Q: What is the target?

A: It is a phage head closure protein from Erysipelothrix, or possibly one domain of it.

Q: The binder is a nanobody, and I number both chains sequentially rather than by an antibody scheme.

Target: MNIPKSKSSTSIPSYTSGKIELYEENQTRGDYPLDYLKPLFVAIWYNEISIGDKLKFEFETRSNHEVRKIRIQQIPNIDSRYVVKLEEVYYRIFNIFHGYDKNGFAISDITLTYYPNPILEV

Starting nanobody: EVQLVESGGGLVQPGGSLRLSCAASGRTGSLNIRAWFRQAPGQEREFVAGIFWTLLYTLYADSVRGRFTNSRDNSKNTLYLQMNSLRAEDTAVYYCAAGRARELDLSDVERVEYYWGQGTLVTVSS

Co-folded model of the target and the binder:
């Protein structure tokens, strides 16, 4: 039996940082296939969440672009096959955790690293 | 150029089950969601269930959650709706729909401009 939480209705996840768009990485046909990104045509609201300073420093020292960590509603079928467009920049999924927040709501936490030179399906 | 053909409707008693099918043909590659809507006489068409085709992410109207299950067979380009524990208020013409949703939430999914099938009648009556 689920008991309503009158005061904790404000604990329901609110995703207000912005929207991401998902792409599926595919390959062209032929002897020398190229990777390209096929849009899923769907936007997902996210919150940006903090990355520890030490880990952030280690990633960003190896790259000219920052690493980012976001939280979205849980979508269990998302894994490292997908590429994320965030604020007009493309990111590879470095790590993803499908779990629950402190209030029991299902979430996916995604660590994003820069995806260079995207080739888009038109 | 997108065609949707429903089947599986019929007459069933309260508490019974039916399985609806919707075979799609034509250019469906840019369409990211398939859905079922229904319309009872004198009522507006209402969303029943949806599935994002690649992500397998499903959405349900509150009135059918737990009783209806959306699923798909990608190799047959076919959408299914398993309807269990049917009630008299489920009586309606059920429509298959295919479209392009912008977001994964129910309010956006209900506002999509869909391609529509012709409908299949489901009657739940003693």
């Amino acid at each position: 039996m689920n008991i309503p939480k009158s005061k904790s209705s404000t604990s329901i996840p609110s995703y207000t940082s912005g929207k991401i768009e998902l792409y599926e990485e595919n390959q062209t046909r032929g002897d020398y296939p190229l990777d390209y990104l096929k849009p899923l045509f769907v936007a997902i609201w996210y919150n940006e969440i903090s990355i520890g300073d030490k880990l952030k420093f280690e990633f960003e020292t190896r790259s000219n672009h920052e690493v980012r960590k976001i939280r979205i509603q849980q979508i269990p079928n998302i894994d490292s096959r997908y590429v994320v467009k965030l604020e007009e920049v493309y990111y590879r999924i470095f790590n993803i955790f499908h779990g629950y927040d402190k209030n029991g709501f299902a979430i996916s936490d995604i660590t994003l690293t820069y995806y260079p030179n995207p080739i888009l399906e038109v | 150029e997108v065609q949707l053909v429903e089947s599986g409707g019929g007459l069933v008693q309260p508490g019974g089950s039916l399985r609806l099918s919707c075979a799609a043909s034509g250019r469906t590659g840019s369409l990211n969601i398939r859905a079922w809507f229904r319309q009872a006489p004198g009522q507006e068409r209402e969303f029943v269930a949806g599935i994002f085709w690649t992500l397998l992410y499903t959405l349900y109207a509150d009135s059918v959650r737990g009783r209806f299950t959306n699923s798909r067979d990608n190799s047959k380009n076919t959408l299914y709706l398993q309807m269990n524990s049917l009630r008299a208020e489920d009586t309606a013409v059920y429509y298959c729909a295919a479209g392009r949703a912008r977001e994964l939430d129910l309010s956006d999914v209900e506002r999509v401009e869909y391609y529509w099938g012709q409908g299949t009648l489901v009657t739940v009556s003693s």

Where do they meet?

A: On a largely hydrophobic patch of the target, formed by the stretch from Pro39 to Trp45, the segment from Gln73 to Ile78, and nearby Lys19, Leu22 and Tyr82. The nanobody engages it mainly through CDR2 and CDR3. All structures and outcomes here are computed, and none comes from an experiment.

Q: Would the nanobody bind better or worse after E103V/L104I?

A: Better, by prediction, so both mutations carry forward. In CDR3, Glu103 forms a salt bridge with the target's Lys19 and hydrogen-bonds to and packs against Trp45. Val103 gives up the polar links and rests on the target's Ala43 and Trp45. Ile104 keeps leucine's contact with the target's Val42 and Ile44, loses Ile75 and adds a backbone hydrogen bond to Ala43. Beta-branched residues favor an extended backbone, which may suit pairing with this strand, though this variant cannot divide the credit.

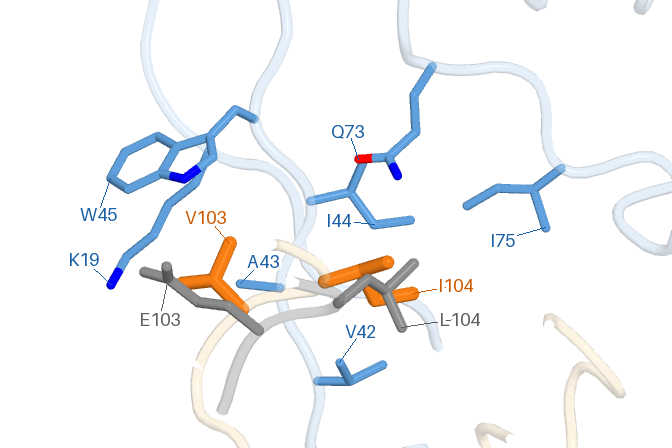
E103V/L104I near the target's Lys19, Ala43, Ile44 and Trp45, with old side chains gray, new ones orange and target residues blue. Each close-up shows one of several predicted models, with close polar atoms joined by dashes; the text goes by what most predictions agree on, which may be fewer bonds.

Q: Is L56E likely to be harmful to binding?

A: No, it is likely beneficial, and it joins the best design so far. Leucine and glutamate at this CDR2 position both only graze the target's Asn77, so the contacts do not explain the gain. A charged side chain may simply suit an exposed spot.

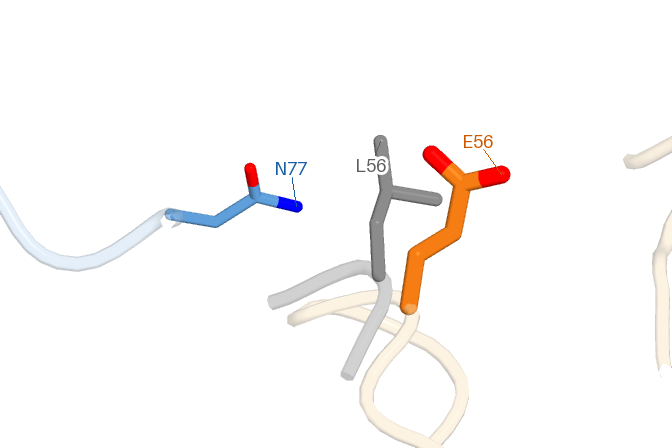
L56E beside the target's Asn77.

Q: Is R102D an improvement or a regression over the best design so far?

A: A predicted regression. In CDR3, Arg102 makes a backbone hydrogen bond with the target's Ala43, which Asp102 hardly reaches. The pose shifts, and the nanobody's Leu55 and Tyr57 lose their links to the target's Leu40 and Gln73, respectively. New contacts from its Thr54, Leu55 and Ile104 apparently do not compensate.

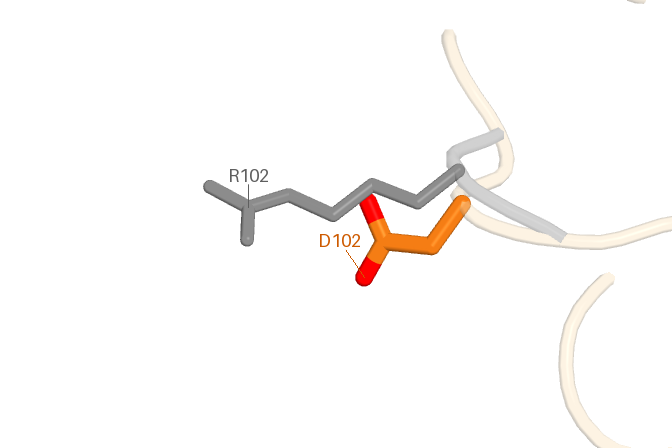
R102D, with no target residue near enough to draw.

Q: Is the nanobody improved by G29S?

A: It appears not; predicted binding is about the same, and Gly29 stays. The pose moves, but neither residue at this CDR1 position makes lasting contact with the target.

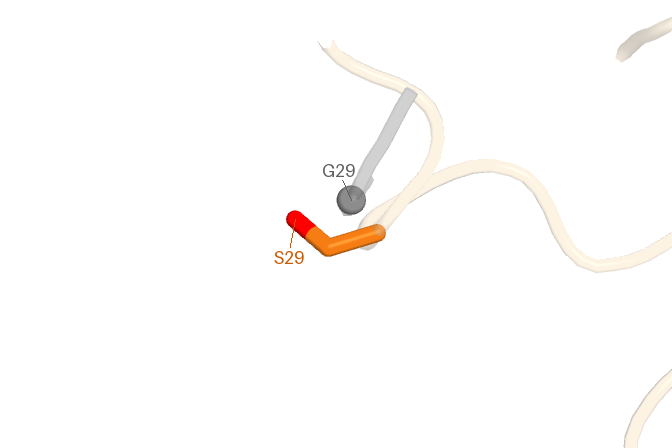
G29S, with no target residue within drawing range.

Q: Does V103E bring about stronger binding than the best design so far?

A: No, predicted binding weakens greatly. Glutamate recovers its salt bridge to the target's Lys19 and its hydrogen bond to Trp45, but loses valine's packing on Ala43. This single reversal shows that the nanobody's Val103 matters. Plausibly, those polar bonds do not repay the cost of stripping water from a carboxylate on a hydrophobic surface.

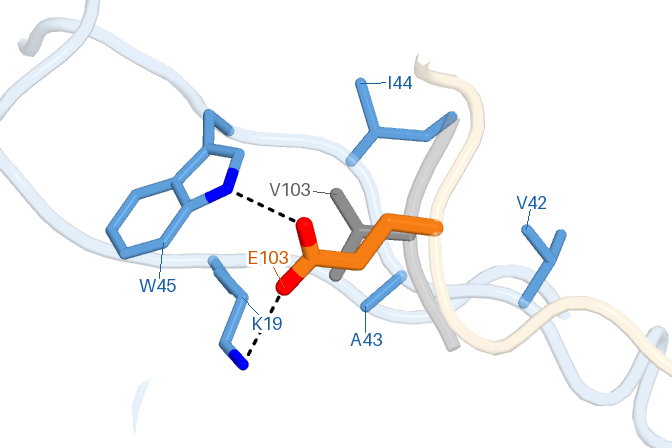
V103E with the target's Lys19, Ala43 and Trp45.

Q: Could Y57L/R102S cost the nanobody some of its grip?

A: Yes, the modelled grip loosens sharply. In CDR2, Leu57 still lies against the target's Ile75 but cannot make tyrosine's hydrogen bond to Gln73. Ser102 preserves the backbone bond to the target's Ala43. The visible loss is at the nanobody's position 57, although either mutation could contribute.

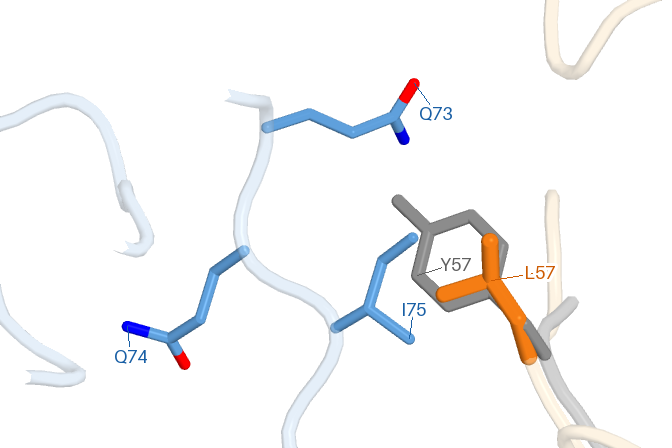
Y57L beside the target's Gln73, Gln74 and Ile75.

Q: Would binding be better or worse after L59E/A101V?

A: Much worse, the predictions suggest. Beforehand, Leu59 in CDR2 has no stable contact and Ala101 in CDR3 only brushes the target's Phe41. The variant cannot be placed reliably on the target, so contacts offer no explanation.

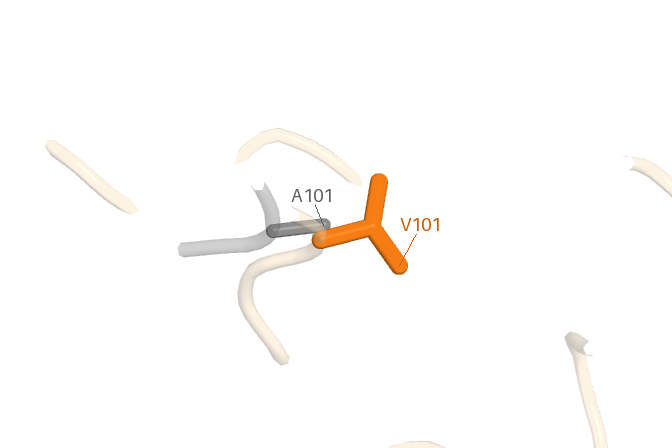
A101V, with no target residue close enough to show.

Q: Is L55K/L106W likely to harm binding?

A: Yes, it is likely very harmful, and no trustworthy pose emerges. Leu55 in CDR2 nestles among the target's Leu22, Leu40, Ile75 and Tyr82, where a lysine's charge would presumably be costly to bury. Leu106 in CDR3 only skims the target's Lys5, but bulky tryptophan there may share the blame.

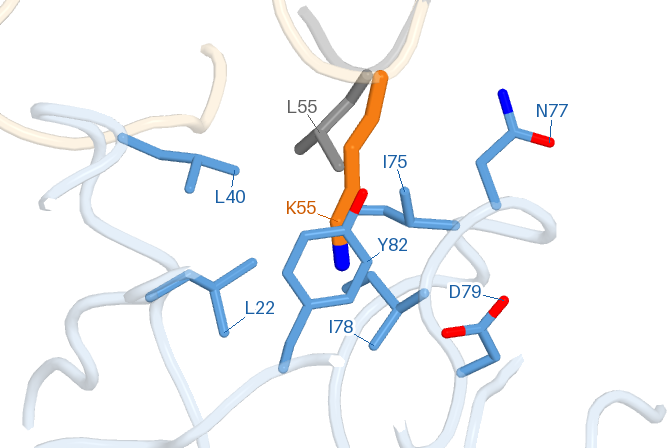
L55K, with the variant overlaid on the earlier design's pose, among the target's Leu22, Leu40, Ile75 and Tyr82.

Q: Does F52Y/Y57S count as an improvement or a regression?

A: A large predicted regression, with the binding pose left uncertain. In CDR2, Phe52 sits against the target's Val42, and Tyr57 engages its Gln73 and Ile75. The variant adds a hydroxyl at a hydrophobic contact and removes an aromatic ring, and either could be responsible.

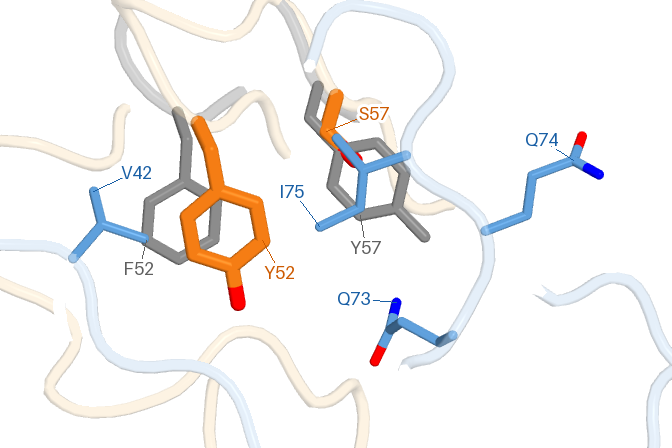
F52Y/Y57S with the target's Val42, Gln73 and Ile75.

Q: Is the nanobody improved by L55F/V103I?

A: It appears not; computed binding worsens considerably. Phe55 keeps leucine's partners and also reaches the target's Ile78, while Ile103 touches Ala43 and Trp45 as valine does. However, the nanobody's Thr54 comes off the target's Leu40. The larger side chains may crowd the fit, so touching more residues need not help.

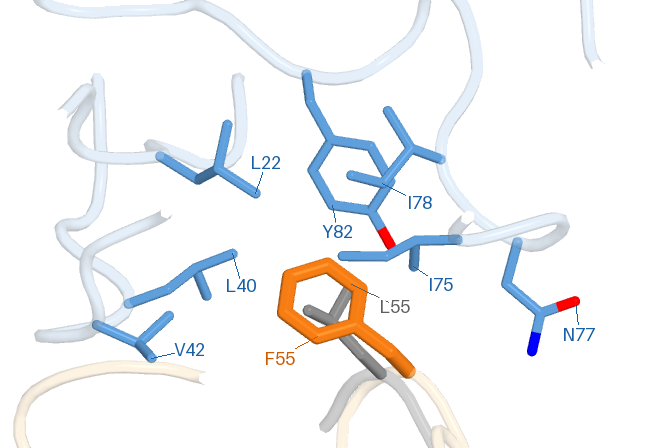
L55F among the target's Leu22, Leu40, Ile75, Ile78 and Tyr82.

Q: Does T54R/L55F bring about stronger binding?

A: No, binding is predicted to be far weaker. In CDR2, Arg54 keeps threonine's contact with the target's Leu40 and adds a salt bridge to Glu24. Phe55 gains packing on the target's Asn77 but leaves Leu40 and Tyr82. Both variants with Phe55 fare badly, hinting that the pocket prefers leucine, though neither isolates that mutation.

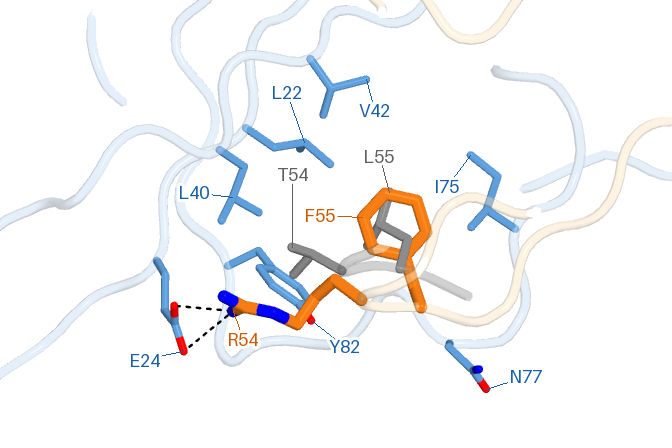
T54R/L55F with the target's Leu22, Glu24, Leu40 and Asn77.

Q: Could Y57S/S107E cost some grip on the target?

A: Yes, the predicted grip loosens. Ser57 still touches the target's Ile75 but lacks tyrosine's bond to Gln73. Position 107 in CDR3 makes no persistent contact with either side chain, so losing the tyrosine is the likelier cause.

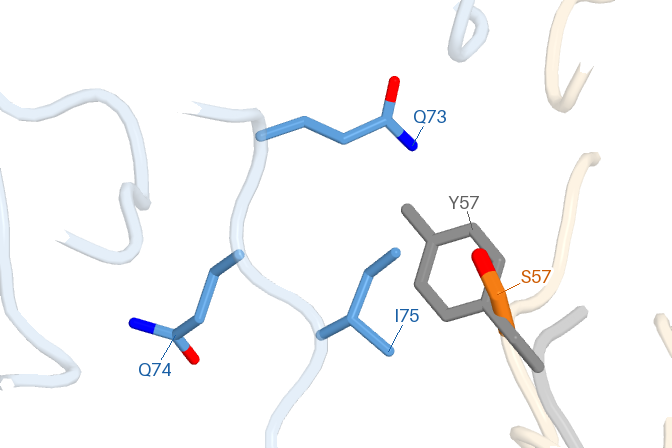
Y57S near the target's Gln73, Gln74 and Ile75.

Q: Would the nanobody bind better or worse after Y57W?

A: Far worse, according to the prediction. Tryptophan stays on the target's Ile75 and trades the Gln73 hydrogen bond for one to the Gln74 backbone, while the nanobody's Ser30 picks up Phe41. Since this mutation comes alone, aromatic character is evidently not enough. Tyrosine's particular size and shape may be what fits.

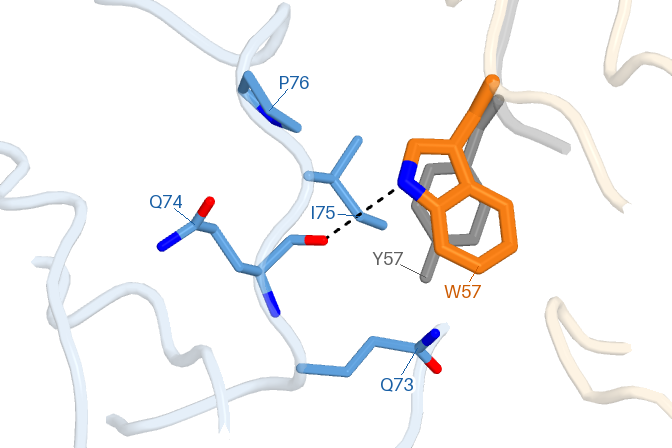
Y57W beside the target's Gln73, Gln74, Ile75 and Pro76.

Q: Is R102I/L106A likely to be harmful?

A: Yes, likely harmful. Ile102 retains the backbone bond to the target's Ala43, and Ala106 meets the target's Ile3 where leucine brushed Lys5. The nanobody's Ser30 and Asn32 also gain packing on the target's Phe41. These contacts do not account for the decline.

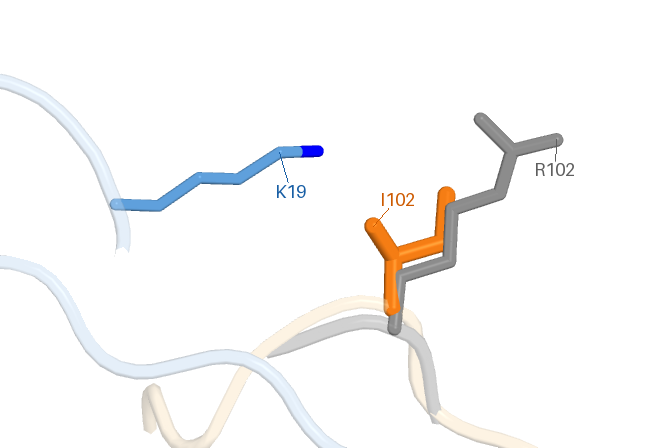
R102I near the target's Lys19.

Q: Is T54L/R102D an improvement or a regression over the best design so far?

A: A predicted improvement, and both mutations are kept. Leu54 offers the target's Leu40 a larger, wholly nonpolar surface than threonine does. Asp102 exchanges the backbone bond to the target's Ala43 for a salt bridge with Lys19. The nanobody's Asn32 gains packing on the target's Phe41, and Leu55 and Glu56 gain contacts with Asn77. Meanwhile, its Leu55 leaves the target's Leu40 and its Tyr57 lets go of Gln73.

R102D alone is a setback, so Leu54 makes the difference in that background, perhaps by seating the nanobody so that the salt bridge can form. T54L without Asp102 is untested.

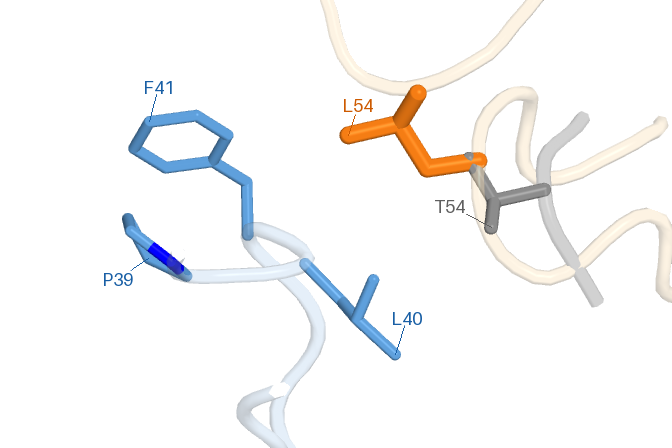
T54L beside the target's Pro39, Leu40 and Phe41.

Q: Which design is best overall?

A: The one carrying T54L/L56E/R102D/E103V/L104I. It is predicted to bind far better than the starting nanobody, with a confidently modelled interface.

Final nanobody: EVQLVESGGGLVQPGGSLRLSCAASGRTGSLNIRAWFRQAPGQEREFVAGIFWLLEYTLYADSVRGRFTNSRDNSKNTLYLQMNSLRAEDTAVYYCAAGRADVIDLSDVERVEYYWGQGTLVTVSS

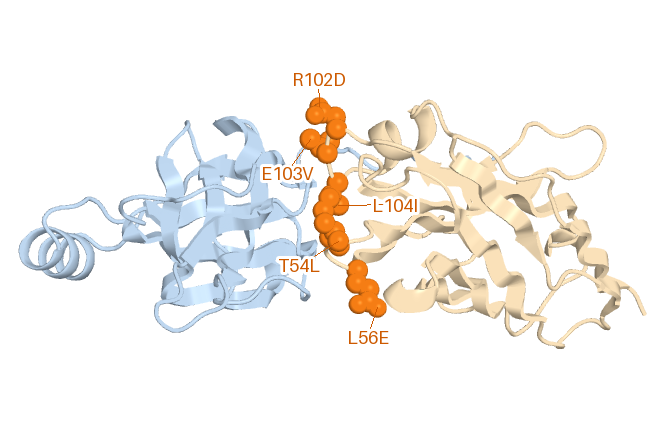
The whole final complex, with the target pale blue, the nanobody pale orange and side chains that differ from the start as orange spheres.

Q: What does this target want from a binder?

A: The predictions favor well-fitted hydrophobic side chains, with charges toward the edges. In CDR3, that means compact Val103 on the target's Ala43 and Trp45, and Ile104 on its Val42, Ile44 and Ile75, with a backbone bond to Ala43.

In CDR2, they favor Phe52 on the target's Val42, Leu54 on its Leu40, and Leu55 against its Leu22 and Tyr82. Tyr57 lies on the target's Ile75, and every variant replacing it fares worse, although the best design manages without its Gln73 bond. Glu56 suits the rim by the target's Asn77, and Asn32 in CDR1 holds the target's Phe41. Asp102, paired with the target's Lys19, is favored only alongside Leu54.

The clearest things to avoid in the nanobody are glutamate at 103 and tryptophan at 57. Paired mutations also caution against lysine or phenylalanine at 55 and smaller residues at 57. An added salt bridge is no guarantee of better predicted binding on this surface.